The target is a phage protein of the HK97 gp10 family. Its binding site combines the edge of a β-strand, whose backbone can pair with another strand, with a largely hydrophobic surface formed by neighboring helices, strands and loops.

Target sequence: MSKPTDTAQFLEDLNGGAFISQIGHALSEVAAGVVDHGKAGKLVITLDITQIGESSQVKINHKLDYKVPTKRGTRSENTRLDTPMHVGTGGSITMFPEKHDQLFSREEAPISPRT

The starting design is a 63-residue minibinder: DRLIIELPPELIQAVIDETFAAGGDLDDVRDALLAIIYAKVEAFLDQYFRDFHRRNGRPPPNS

Backbone model:
């Protein structure tokens, strides 16, 4: 039986955990601003997955845009970054391929043209 | 493939109102909005995996 999608881990992997942490802080700020100032707040998350070639490698473009009500108006914030990941055979998207030992290790010869 | 998760002003206000009516606080509002985000991301990842499999032309092994 296949395991459920690990959505929490996927989000935690974006920008080393900074993306989901930023989302949490942004949600708190927006909600508090709406309550404190009685003005509209907004938050938009954009995820764009692009397959790299015909491989299991993907690039995740992740963007966070939000508006926090303030005393004088609104404060707008945005971030955007790419995180490379891999699509596993079990349907998971993770930071590394399932067989990462095929990547060079510190003990292996460097990648170079044939001598 | 793109997912846009918009939490517009009316949704944020509705979550605030419902949460406060139930006796919750701003931490509960944050958690409720996060849950919406997680659910949308989960659905997107499930769909992306199906589409990824189809695009790479892998039929079932049974003939």
């Amino acid at each position: 039986m296949s395991k459920p999608t690990d959505t929490a881990q996927f989000l935690e992997d974006l920008n080393g955990g900074a993306f989901i942490s930023q989302i949490g802080h942004a949600l708190s700020e927006v909600a508090a601003g709406v309550v404190d100032h009685g003005k509209a707040g907004k938050l938009v998350i954009t995820l764009d997955i692009t397959q790299i070639g015909e491989s299991s490698q993907v690039k995740i473009n992740h963007k966070l845009d939000y508006k926090v009500p303030t005393k004088r108006g609104t404060r707008s914030e945005n971030t955007r970054l790419d995180t490379p990941m891999h699509v596993g055979t079990g349907g998971s998207i993770t930071m590394f391929p399932e067989k990462h030992d095929q990547l060079f290790s510190r003990e292996e010869a460097p990648i170079s043209p044939r001598t | 493939d793109r997912l846009i998760i918009e939490l517009p002003p009316e949704l944020i206000q509705a979550v605030i109102d419902e949460t406060f009516a139930a006796g919750g606080d701003l931490d509960d509002v944050r958690d409720a909005l996060l849950a919406i985000i997680y659910a949308k991301v989960e659905a997107f990842l499930d769909q992306y995996f199906r589409d990824f499999h189809r695009r790479n032309g892998r039929p079932p092994p049974n003939s």

Nothing here is measured: the structures and all effects on binding are a prediction model's estimates, presumably sensible ones.

The binder opens with a strand in which D1, L3, I5 and L7 make backbone hydrogen bonds to target I49, L47, I45 and L43. Its first helix sets I16 and F20 against the patch around target V35, and its long second helix runs across target L27 and F10 toward V87. Each round makes substitutions in the template, meaning the best binder so far, and is judged against it.

The first round makes E42Q, in the second helix, and predicted binding is essentially unchanged. Glutamate and glutamine both rest against target T7. They have similar shapes but differ in charge, so this contact seems not to need a negative charge. The starting design remains the template.

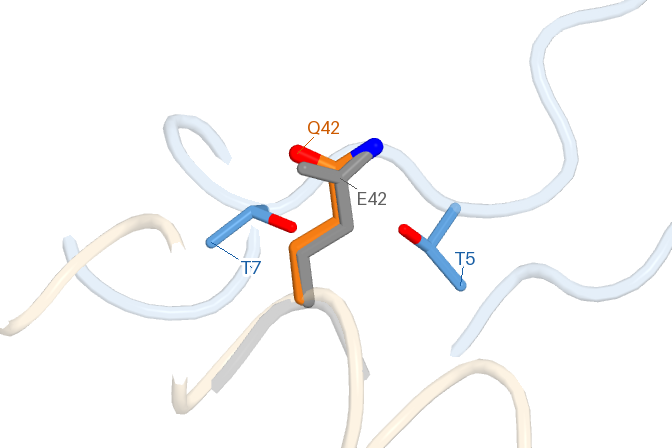
E42Q beside target T5 and T7, with the old side chain in gray, the new one in orange and target residues in blue. In every panel, a dashed line is a polar contact in that particular model; the description keeps to bonds found in a majority of the models.

Round 2 pairs I16L with E42T and comes out level with the template. In the first helix, leucine keeps isoleucine's contacts with target V34 and V35 but loses A31, while the threonine hydrogen-bonds to target T7. Binder I12 also loses target V30, and binder V41 loses target L11. The gain and losses may offset each other, or may all be minor. Neither substitution is kept.

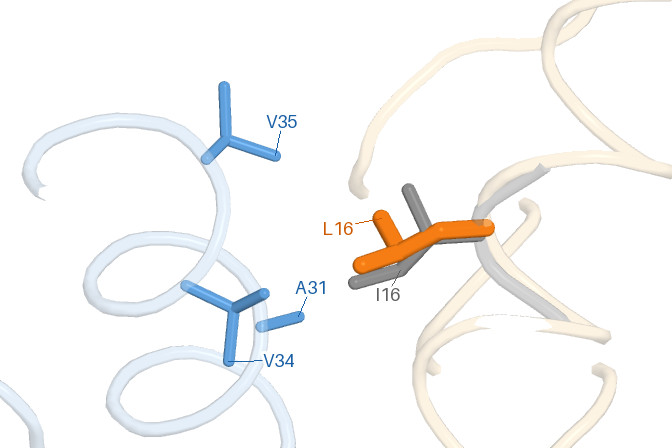
I16L with target A31, V34 and V35.

In round 3, I4D and P8D together are neither favored nor disfavored by the calculation. On the binder strand, an isoleucine that only grazes the target becomes an aspartate hydrogen-bonded to target T46, while loop position 8 stays at the fringe. Binder R2 loses its salt bridge to target D48, so one polar interaction may simply replace another. The template stands.

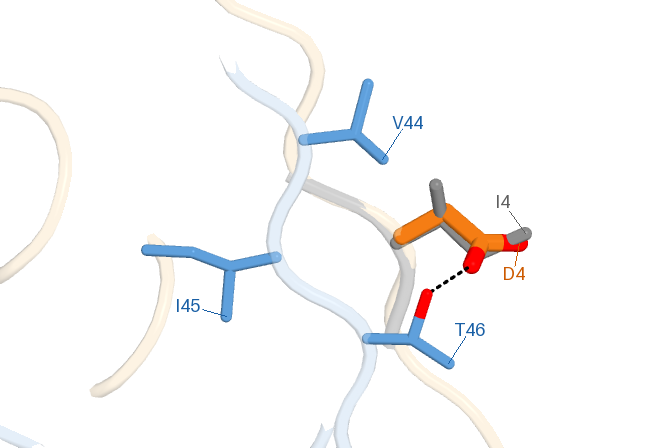
I4D alongside target V44, I45 and T46.

P9D, in round 4, leaves the design about as likely to bind, by the model. At the start of the first helix, aspartate retains proline's contact with target A40 and adds hydrogen bonds to the backbone of target G41. Unlike proline, it has a backbone NH to donate. Exposed hydrogen bonds compete with water, however, which may be why they earn nothing here. Proline stays.

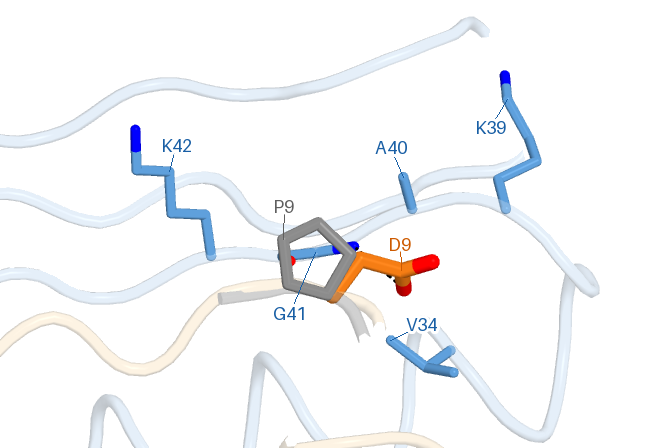
P9D near target A40, G41 and K42.

Round 5 changes the binder strand with D1R and E6M, and the prediction hardly moves. Position 1 keeps its backbone bond to target I49. Methionine gives up glutamate's packing and its salt bridge to target K42, only brushing target L43 and V44, and binder Y48 loses target V58. The salt bridge looks dispensable, at least in this pairing, which is set aside.

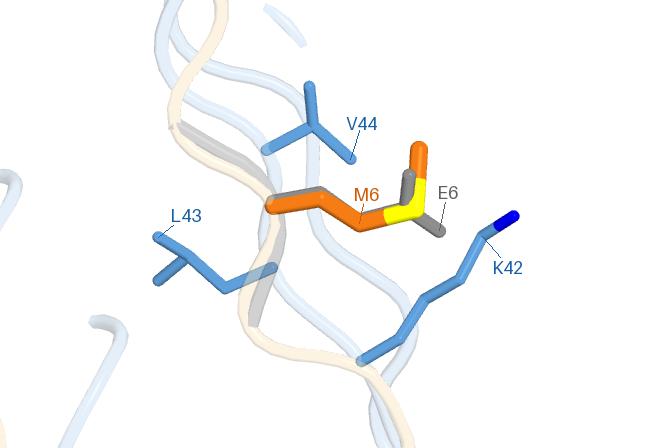
E6M opposite target K42, L43 and V44.

Round 6 tries F52Y, late in the second helix, with no real effect on predicted binding. Phenylalanine touches target Q51 and V87, whereas tyrosine holds only the valine. The added hydroxyl appears tolerated without being useful, and the template keeps phenylalanine.

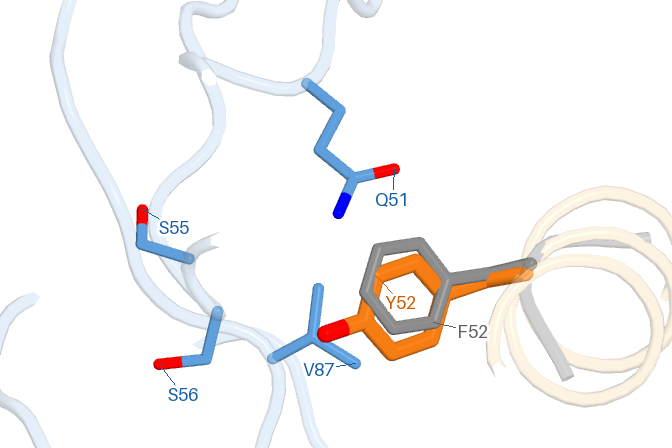
F52Y with target Q51, S55, S56 and V87.

D1H ties with the template in the prediction for round 7. Histidine makes the same backbone bond to target I49 as aspartate, an interaction that needs no particular side chain. Binder Y48 picks up target I93, to no evident advantage, and the substitution is dropped.

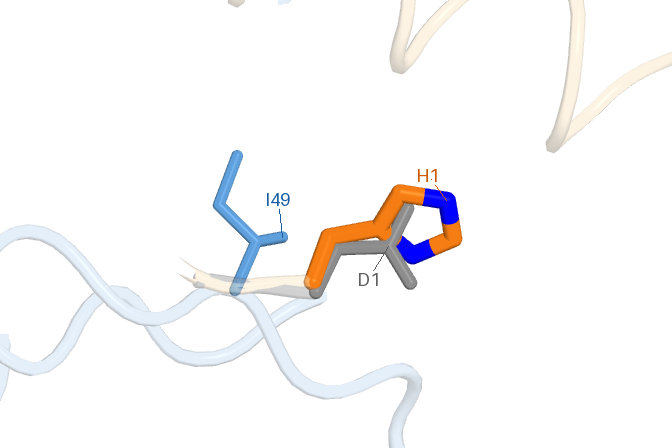
D1H next to target I49.

Round 8 makes F49R in the second helix, which is predicted to boost binding. Phenylalanine lies against target V87, G90 and G91. Arginine keeps G91 and reaches the target's N-terminal segment, lying along K3 and P4 and hydrogen-bonding to S2. Its long aliphatic stem and polar tip plausibly suit this mixed surface better than a ring that offers mainly packing.

Other binder residues adjust and may contribute: Y38 gains target A8, Y48 trades target V58 for I93, and F52 trades target Q51 for G91. F49R enters the template.

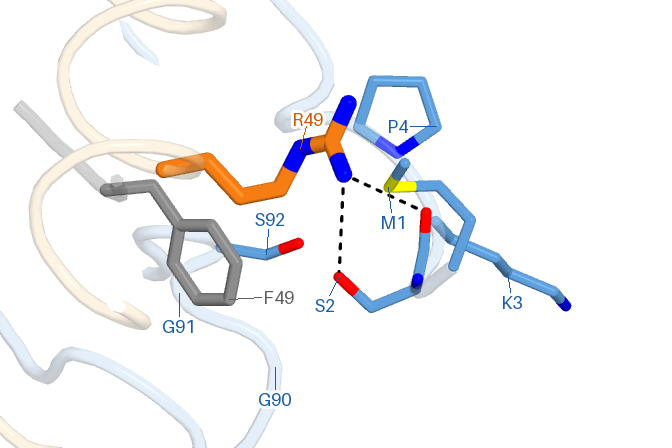
F49R among target S2, K3, P4, G90 and G91.

Round 9 combines I37F and F52W, both in the second helix, and falls behind in the prediction. Isoleucine sits against target L27 and I45; phenylalanine keeps I45 but leaves L27 for target L11, I20 and I23. Tryptophan holds target V87 and G91 but loses T89. Either larger side chain could be a poorer fit, and the pair cannot tell us which. Both are discarded.

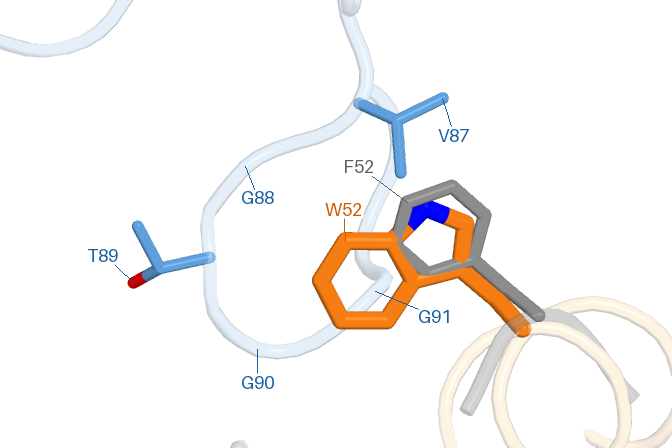
F52W against target V87 through G91.

With D1S, round 10 gives a design that is more likely to bind, by the model. The backbone bond to target I49 is the same before and after, so the contacts do not explain the gain. Removing a negative charge is not a sufficient explanation either, since histidine and arginine also remove it in earlier variants that show no benefit. Serine is carried forward.

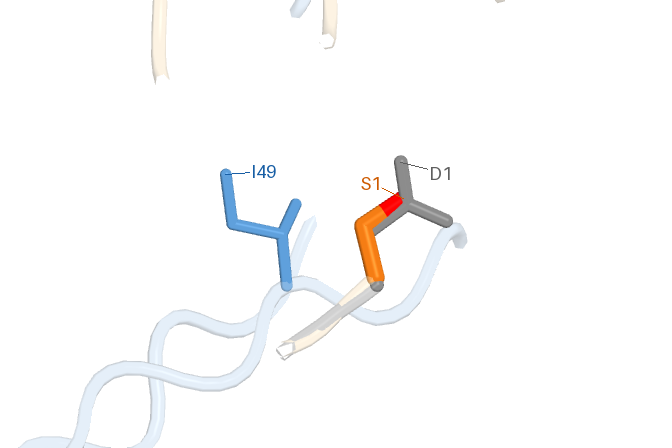
D1S beside target I49.

Round 11 makes S63N, and computed binding stays where it is. Neither serine nor asparagine makes a lasting contact with the target from the binder's C-terminal loop, which fits the lack of effect. The template is unchanged.

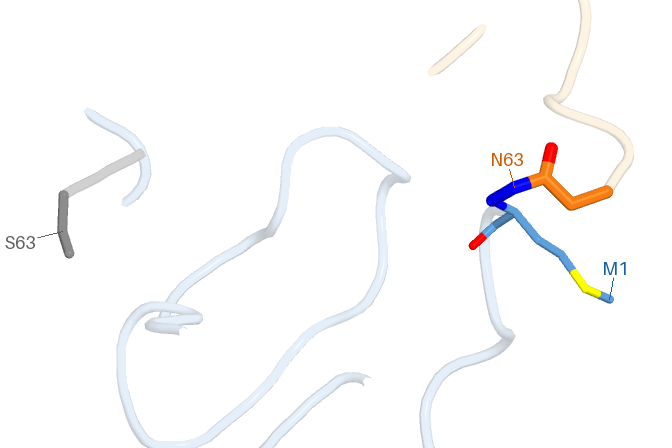
S63N near target M1, with the old binder laid onto the new pose.

P8T and D46R arrive together in round 12 and are favored by the calculation. Loop position 8 only skims target G41 as either residue. Position 46, in the second helix, hydrogen-bonds to target T5 in the starting design, but has no stable contact in this template or as arginine. The visible gain is a hydrogen bond from binder R49 to the backbone of target G90. The effect may therefore be indirect, and neither substitution can be credited alone. Both join the template.

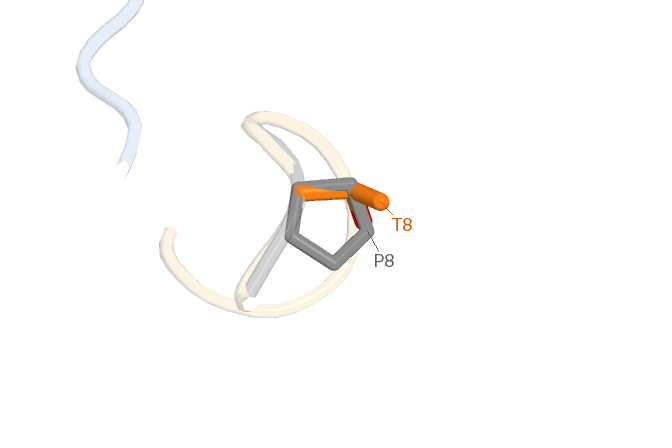
P8T, with no target residue close enough to be drawn.

Round 13 tests R58L, which makes no appreciable difference to predicted binding. Arginine in this binder loop has no settled partner, and leucine only just reaches target T89, while binder H53 stops packing against target G90. So slight a touch probably buries little of the leucine, and it is not adopted.

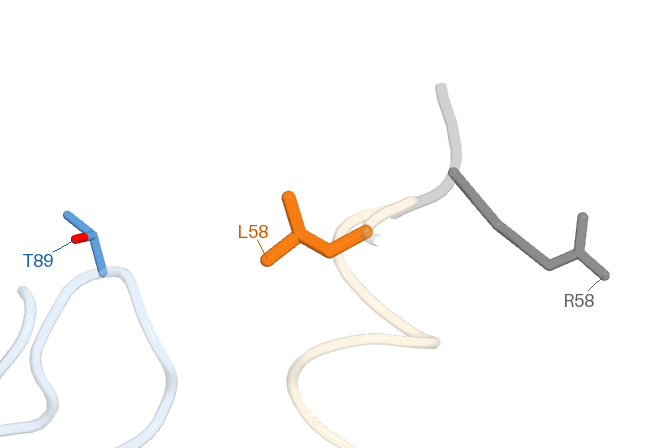
R58L near target T89, with the old binder superimposed on the new pose.

I16N, in round 14, is predicted to diminish binding. Isoleucine covers target V34 and V35. Asparagine keeps V34 and hydrogen-bonds to the backbone of target A31, but loses V35. Binder I12 and V29 gain contacts with target A40 and A31, respectively, without making up the difference. A polar amide is probably a poor match for the two valines, a reading consistent with the tolerance of leucine in round 2. Isoleucine stays.

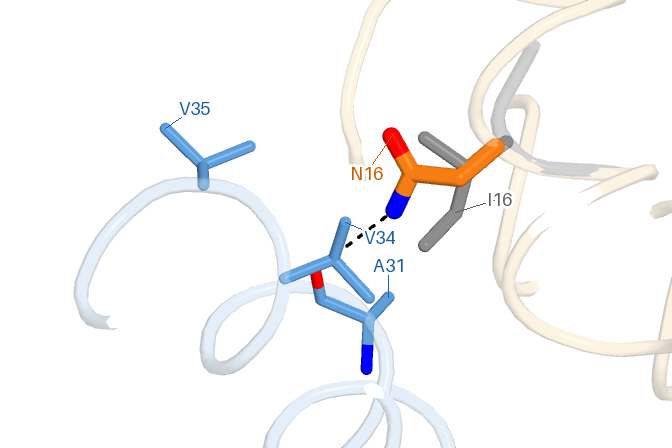
I16N facing target A31, V34 and V35.

Round 15 makes T8G, and the model rates it about even with the template. Glycine, like threonine, has only glancing contact around target G41, and binder P9 loses target K42. The threonine side chain thus seems to add little, although this does not reveal whether removing proline matters in round 12. Threonine is retained.

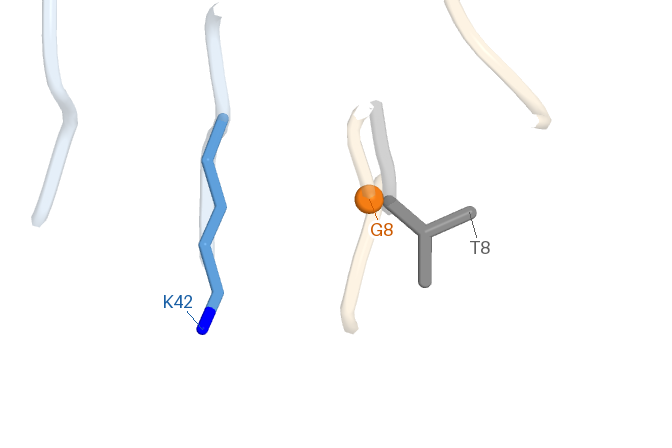
T8G near target K42.

H53T, toward the end of the second helix, leaves predicted binding much the same in round 16. Histidine both rests on target G90 and hydrogen-bonds to its backbone. Threonine keeps only the packing, and binder F52 loses its own contact with that glycine. The histidine's hydrogen bond appears optional, but the template stays as it is.

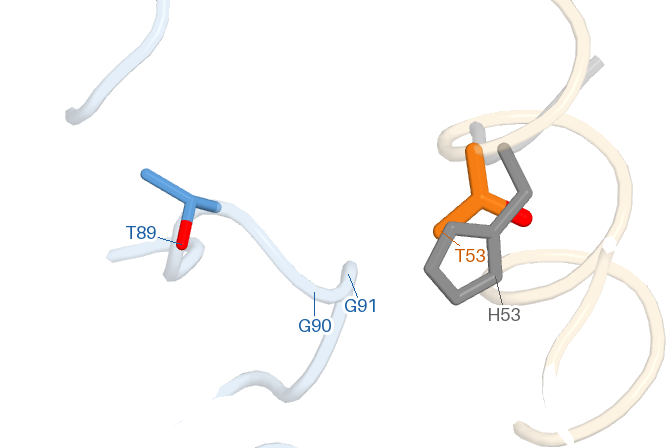
H53T by target T89, G90 and G91.

Round 17 puts L26Y and I37R into the second helix, and the result is far less likely to bind, by the model. In the template, the leucine meets target A31 and A32, and the isoleucine meets target L27 and I45. The variant cannot be placed reliably on the target, so there are no new contacts to interpret. Burying arginine's charge among hydrophobic residues is a plausible cause, but tyrosine could also crowd the two alanines. Neither is kept.

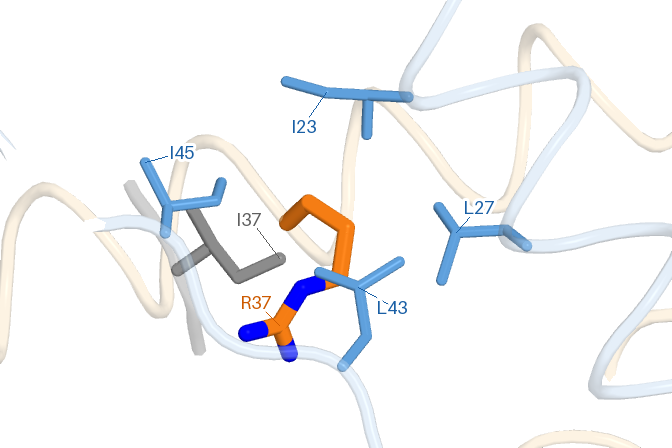
I37R with target I23, L27, L43 and I45.

In round 18, S1T with I16V is strongly disfavored by the calculation. Threonine preserves the backbone bond to target I49. Valine, one carbon smaller than isoleucine, loses the packing against target V34 and V35 and merely grazes the latter. Binder L26 gains target V35 and binder V29 gains target A31, while binder R49 loses its hydrogen bond to the backbone of target S2. Poor coverage of the valine patch would agree with the other results at position 16, though a cost from S1T cannot be excluded. The pair is rejected.

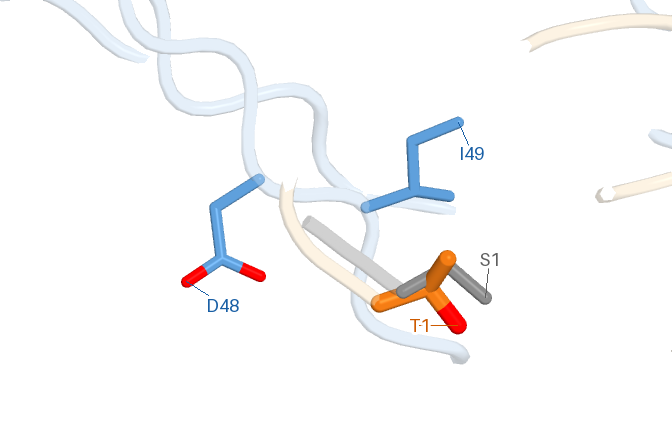
S1T beside target D48 and I49.

The best design overall is the template from round 12, which carries D1S, P8T, D46R and F49R. It comes out far ahead of the starting design in the prediction, and its interface is modelled with confidence.

Final sequence: SRLIIELTPELIQAVIDETFAAGGDLDDVRDALLAIIYAKVEAFLRQYRRDFHRRNGRPPPNS

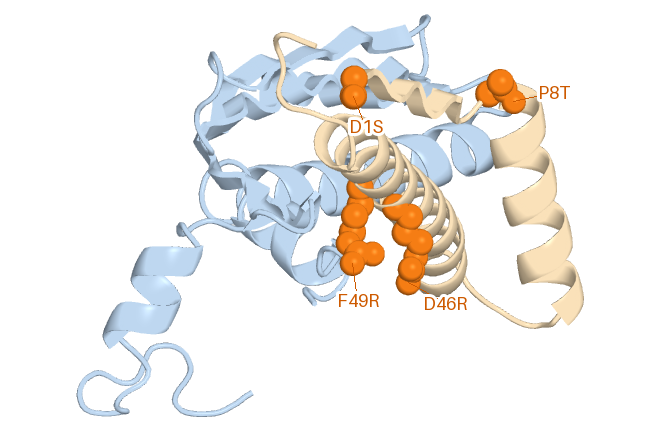
The whole final complex, with the target in pale blue, the binder in pale orange and the side chains that differ from the start as orange spheres.

Against this target, the predictions favor a binder that pairs a strand with the target's strand edge and covers the adjacent hydrophobic surface with helices. Binder positions 1, 3, 5 and 7 supply the backbone pairing, with serine the preferred residue tried at position 1, for reasons the contacts leave open. Binder F20, L33, L34, Y38, V41, F44, L45 and Y48 provide much of the packing, although none is varied here.

Binder position 16 seems to need a hydrophobic side chain long enough to cover target V34 and V35, such as isoleucine or leucine. Positions 26 and 37 are best left as leucine and isoleucine, and position 52 accepts phenylalanine or tyrosine against target V87. At position 49 the model favors arginine, which in the final design links the backbones of target S2 and G90. T8 and R46 in the binder are supported only as a pair.

The predictions argue against asparagine at binder position 16. With less certainty, because the substitutions come in pairs, they also argue against a shorter side chain there, a bulky or charged one at 37, tyrosine at 26 and tryptophan at 52. Extra hydrogen bonds from positions 4, 9 and 42, and changes in the binder's tail, bring no predicted gain, so a new contact alone is not enough reason to keep a substitution.